Scientist: A phenylalanine in a loop stands out at this site on procollagen C-endopeptidase enhancer 2 from ray-finned fish. The binder is an antibody Fv.

Target: MMFSVSLCLRPVFLCGGEHVAESGFIASEGFPSHYKPNSKCTWYITVPEGNVVMLSFRIFDLEADPQCRYDFLEVYNGHAHTSQRLGRFCGTFRPGALISTSNKMMVEMVSDSETTGRGFIVAFSAGKPHVDGTARKP

Starting design: VH: EVQLQQSGPELVQPGASVKISCKTSGYTFTSRSVHWVKQSHGKSLEWIGGIEAVNGQTSYKQSFKDKATLTVDKSSSTAYMELNSLTSEDSAVYYCATHGLEYWGQGTLVTVSA VL: DILLTQSPAILSVSPGERVSFSCRASQSVFFFLHWFQQRINGSPRLLIEYATYLKSGIPSRFSGSGSGTDFTLTINSVESEDIADYYCQQVDLEPPTFGSGTKLEIK

Colleague: That is Phe93, numbering sequentially along each chain. Residues labelled heavy or light are the binder's, and the rest are the target's. Every structure and outcome here is a computed prediction, with no laboratory measurement.

Scientist: Light Tyr50 lies against Phe31, Pro32 and Ile59, light Thr52 hydrogen-bonds to Arg10, and light Asp92 pairs with Arg58. Does light Y50D/T52W/D92W compromise binding?

Colleague: Yes, severely, the prediction says. No reliable pose emerges, so the cause is unclear.

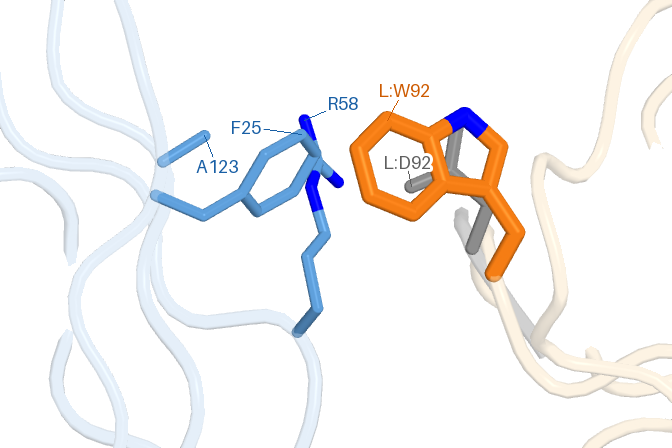
Light D92W near target Phe25 and Arg58, with the old side chain gray, the new orange and target residues blue. Dashes in these pictures mark polar contacts in a single prediction; the text goes by what most predictions agree on, which may be fewer bonds.

Scientist: Heavy Ser33 hydrogen-bonds to Thr92, heavy Gln57 contacts Phe93, and heavy Thr58 grazes it. Rate heavy S33D/Q57L/T58K.

Colleague: Very harmful, most likely. Its placement is also uncertain, though aspartate may fit poorly beside Thr92.

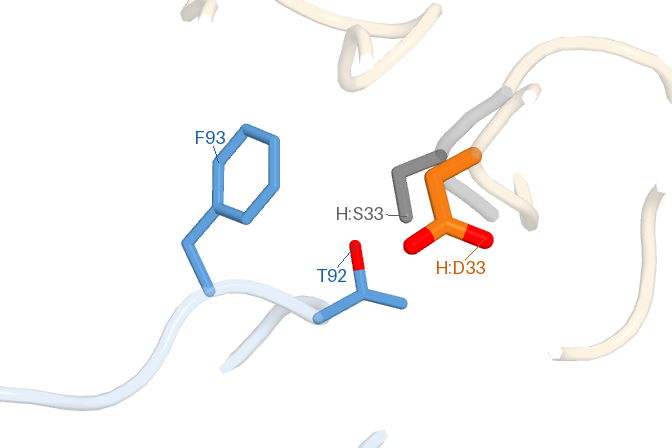
Heavy S33D near target Thr92 and Phe93.

Scientist: Heavy Thr30 brushes Ala64, and light Phe32 touches Phe25, Arg58, Ile59 and Ile121. How does heavy T30W with light F32I/D92P affect the bound state?

Colleague: It is predicted to be stabilised, making this the best design so far. Tryptophan reaches Glu63, isoleucine keeps Ile59, and proline rests against Arg58, retaining the backbone hydrogen bond to Arg94. Light Phe30 gains Ile121 and light Phe31 gains target Phe31. Better nonpolar fit may outweigh the lost salt bridges to Arg58 and Arg118.

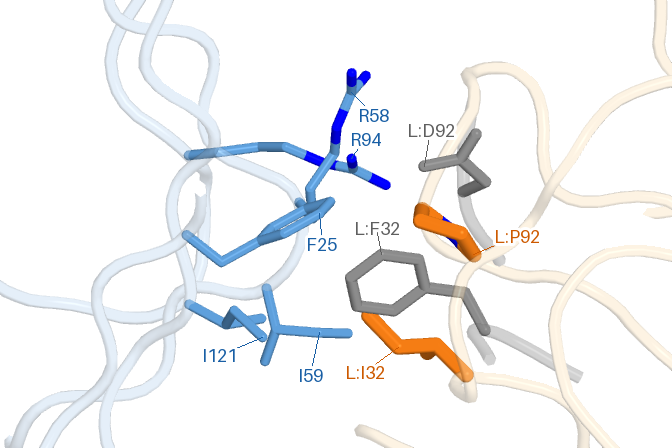
Light F32I/D92P near target Arg58, Ile59 and Arg94.

Scientist: From there, does heavy W30V with light Y50P/P92D, altering those Glu63, Ile59 and Arg58 contacts, compromise binding?

Colleague: Yes, a large loss is expected. The Arg58 salt bridge returns, but valine only skims Ala64 and proline misses Ile59. Lost nonpolar contact may be responsible.

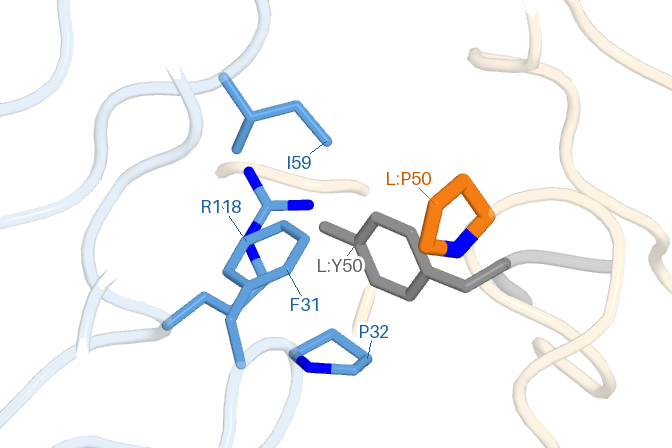
Light Y50P near target Phe31, Pro32 and Ile59.

Scientist: Heavy Gln57 meets Phe93, light Phe30 covers Phe25 and Ile121, and light Tyr53 rests on Arg10 and Pro32. Rate heavy Q57E with light F30D/Y53H.

Colleague: Probably very harmful. Glutamate keeps Phe93 and aspartate pairs with Arg58, but Ile121 slips away and histidine makes no lasting contact. A charge pair seems poor compensation.

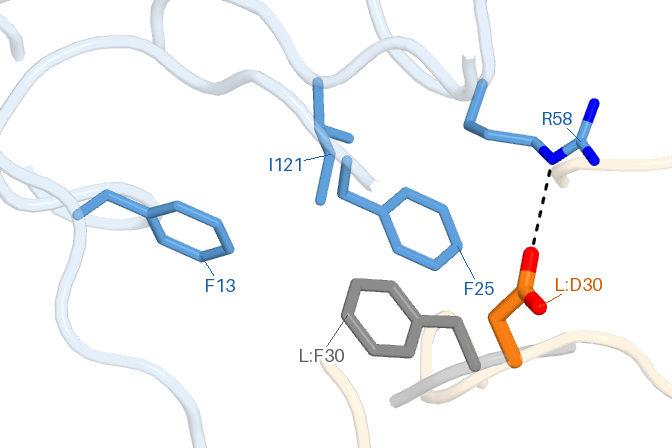
Light F30D near target Phe25, Arg58 and Ile121.

Scientist: Heavy Ser33 bonds to Thr92, while heavy Gly50 and Thr58 graze Phe93. How would you characterise heavy S33Q/G50A/T58P?

Colleague: The modelled complex is greatly destabilised. Glutamine loses Thr92, heavy Glu52 loses that residue's backbone, and heavy Val54 leaves Ala64 and Pro66. Added bulk may displace the loop.

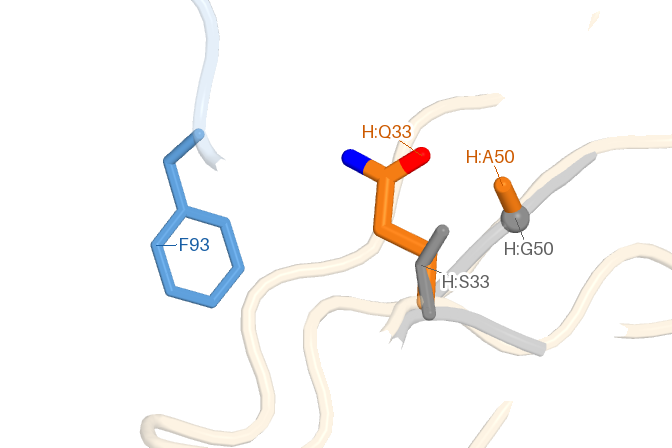
Heavy S33Q/G50A near target Phe93, with the old binder laid onto the new pose.

Scientist: Heavy His99 touches Asp61 and Thr92, and light Tyr50 spans Phe31, Pro32 and Ile59. Does heavy H99K with light Y50E compromise binding?

Colleague: Yes, the predicted drop is steep. Lysine pairs with Asp61 and glutamate with Arg118, but glutamate abandons Phe31 and Ile59, which probably prefer a ring to a charge.

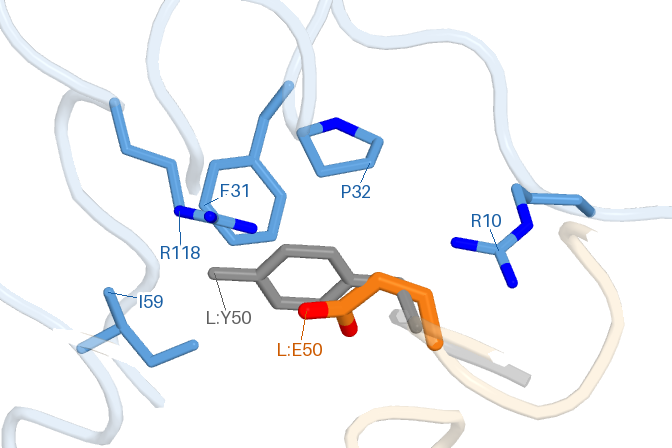
Light Y50E near target Phe31, Ile59 and Arg118.

Scientist: Light Phe30 covers Phe25 and Ile121, and light Pro92 meets Arg58. Rate light F30D/P92D.

Colleague: Harmful, most likely. Both aspartates pair with Arg58, yet light Phe31 loses Pro11, Phe13 and target Phe31. Again, nonpolar contact appears more valuable.

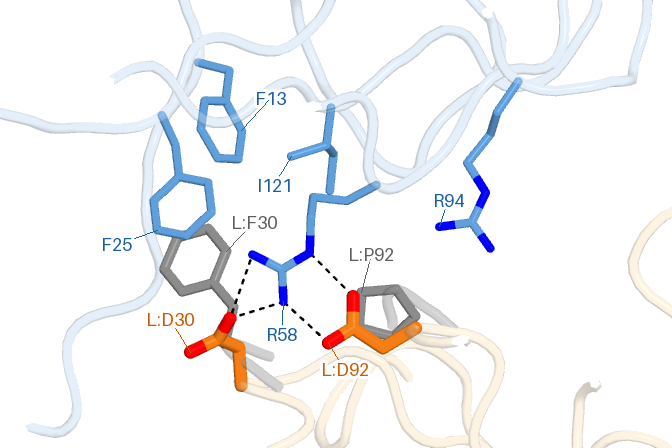
Light F30D/P92D near target Phe25, Arg58 and Arg94.

Scientist: Heavy Trp30 touches Glu63, and heavy Gln57 touches Phe93. What does heavy W30N/Q57W do to the bound state?

Colleague: The prediction has it stabilised, so this mutant becomes the best design so far. Asparagine makes no lasting contact, but heavy Ser31 gains hydrogen bonds to Glu63 and the Ala64 backbone. The new tryptophan offers Phe93 a broad aromatic face. Either change could be responsible.

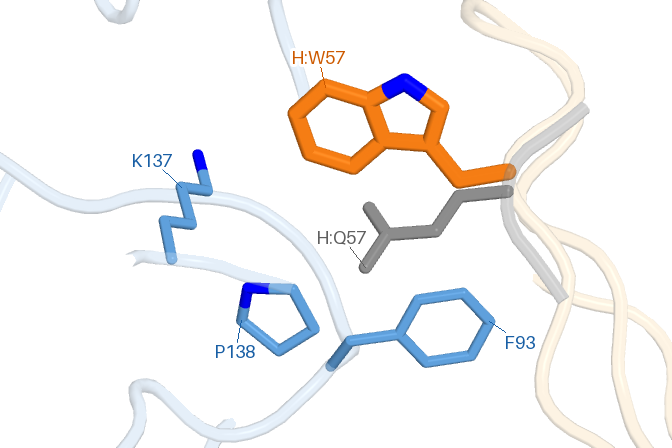
Heavy Q57W near target Phe93.

Scientist: Heavy Glu52 hydrogen-bonds to Thr92's side chain and backbone, while light Leu54 has no regular partner. Does adding heavy E52K with light L54Y compromise binding?

Colleague: Yes, heavily, by prediction, leaving no trustworthy pose. A plausible reason is that lysine's side chain cannot accept hydrogen bonds.

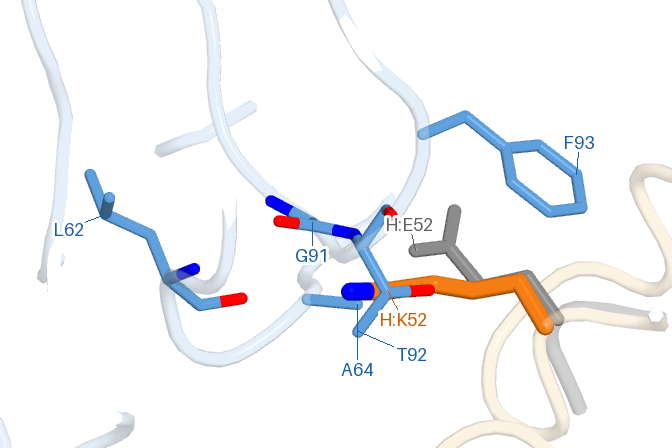
Heavy E52K near target Thr92 and Phe93, laid onto the earlier design's pose.

Scientist: Heavy Ser33 holds Thr92, heavy Glu102 pairs with Arg118 again, and light Phe30 touches Phe25. Rate heavy S33Q/E102V with light F30R.

Colleague: Very harmful, in all likelihood. The pose is unresolved, but the changes remove an acid and put a positive charge near Arg58.

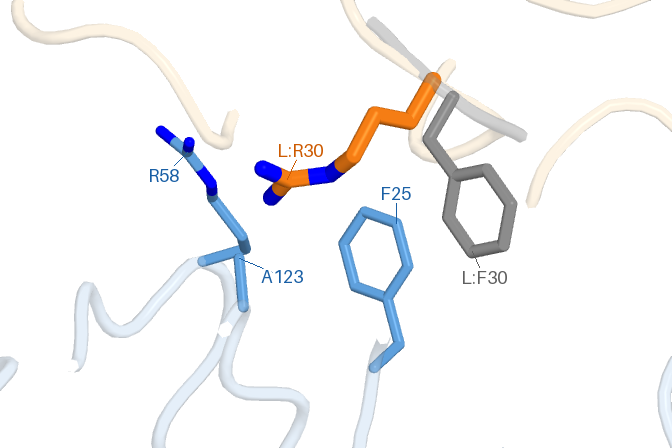
Light F30R near target Phe25 and Arg58, laid onto the earlier design's pose.

Scientist: Heavy Arg32 pairs with Asp61 and Glu63, and light Tyr50 and Tyr53 flank Pro32. How would you characterise heavy R32H with light Y50A/Y53S?

Colleague: The computed bound state is strongly destabilised. Histidine, shorter and mostly neutral, loses both salt bridges, while alanine and serine keep only Pro32. Either loss could matter.

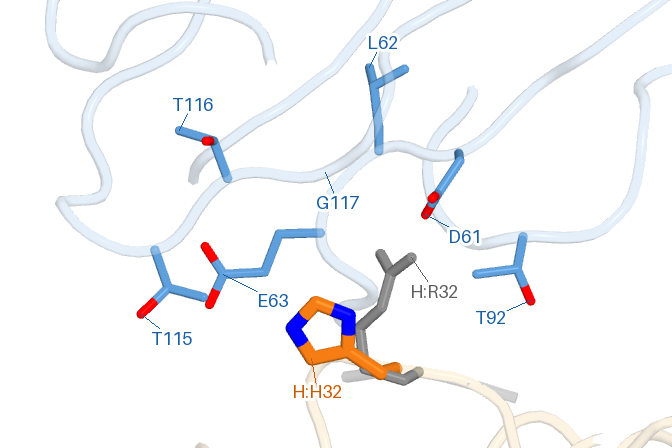
Heavy R32H near target Asp61, Glu63 and Thr115.

Scientist: Heavy Ser33 contacts Thr92, and light Tyr53 contacts Arg10 and Pro32. Does heavy S33Y with light Y53I compromise binding?

Colleague: Yes, sharply, according to the prediction, with no dependable pose. Every replacement for heavy Ser33 so far is larger, suggesting crowding.

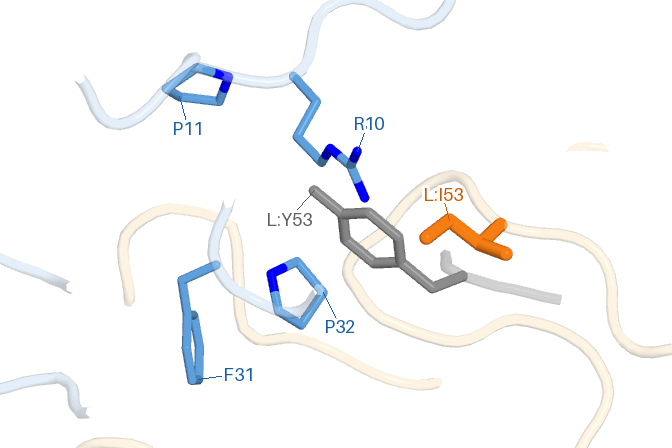
Light Y53I near target Arg10 and Pro32.

Scientist: Light Phe30 meets Phe25, light Glu49 pairs with Arg118, and light Tyr53 covers Arg10 and Pro32. Rate light F30Y/E49A/Y53S.

Colleague: Most likely very harmful. Tyrosine keeps Phe25 and serine hydrogen-bonds to Arg10, but that salt bridge and the Pro32 contact vanish, perhaps loosening this edge.

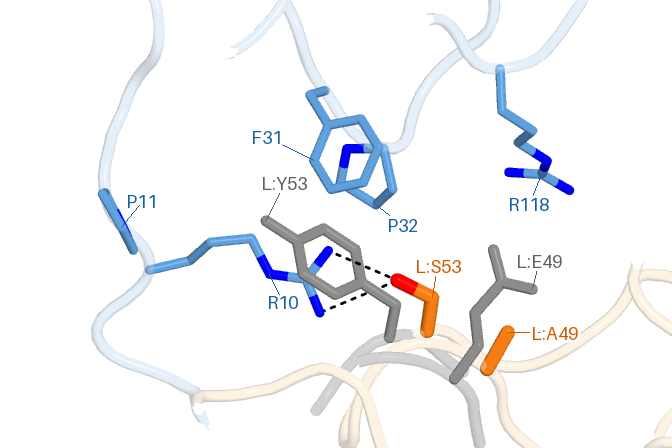
Light E49A/Y53S near target Arg10, Pro32 and Arg118.

Scientist: Light Phe30 touches Phe25, and light Tyr50 and Tyr53 stretch from Ile59 to Arg10. How does light F30V/Y50H/Y53L affect the bound state?

Colleague: It is expected to be far less stable. Valine keeps Phe25, but histidine misses Ile59 and leucine just grazes Pro32. Smaller side chains apparently cover too little.

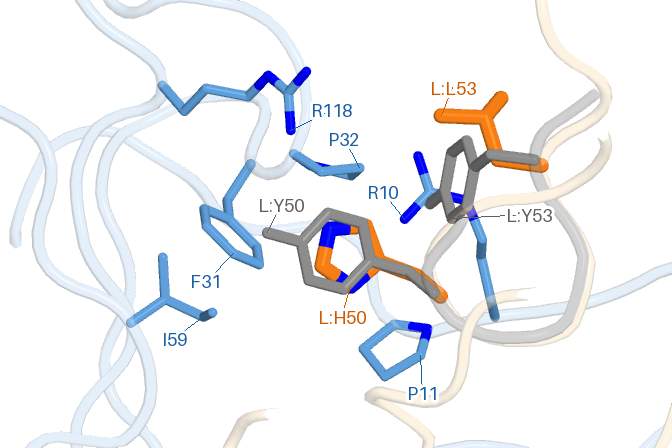
Light Y50H/Y53L near target Arg10, Pro32 and Ile59.

Scientist: Which design is best overall?

Colleague: The one with heavy T30N/Q57W and light F32I/D92P, predicted to bind better than the start through a confidently modelled interface: VH: EVQLQQSGPELVQPGASVKISCKTSGYTFNSRSVHWVKQSHGKSLEWIGGIEAVNGWTSYKQSFKDKATLTVDKSSSTAYMELNSLTSEDSAVYYCATHGLEYWGQGTLVTVSA VL: DILLTQSPAILSVSPGERVSFSCRASQSVFFILHWFQQRINGSPRLLIEYATYLKSGIPSRFSGSGSGTDFTLTINSVESEDIADYYCQQVPLEPPTFGSGTKLEIK

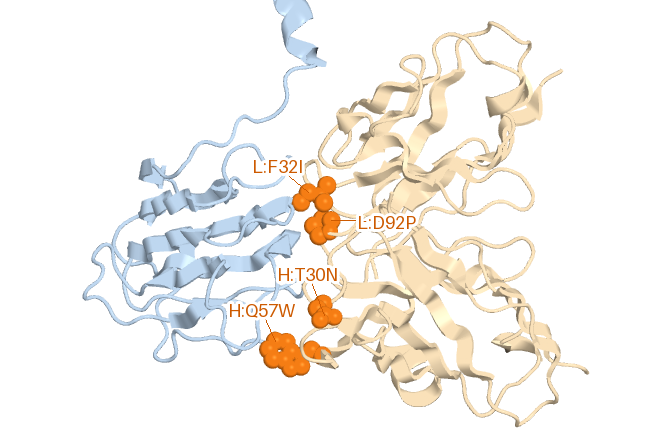
The final complex, target pale blue and binder pale orange, with side chains that differ from the start as orange spheres.

Scientist: What does this target want from a binder?

Colleague: No change is tested alone, so individual roles are inferred. Around Thr92 and Phe93, the predictions favor a small heavy Ser33, a hydrogen-bond acceptor in heavy Glu52 and an aromatic heavy Trp57. Asp61 and Glu63 suit heavy Arg32, and Arg118 suits the acids light Glu49 and heavy Glu102. The surface spanning Phe25, Phe31, Pro32 and Ile59 suits aromatic light Phe30, Phe31, Tyr50 and Tyr53, with compact, nonpolar light Ile32 and Pro92 near Arg58. Avoid enlarging heavy Ser33, reversing heavy Glu52's charge, shrinking those tyrosines or trading nonpolar contact for extra salt bridges.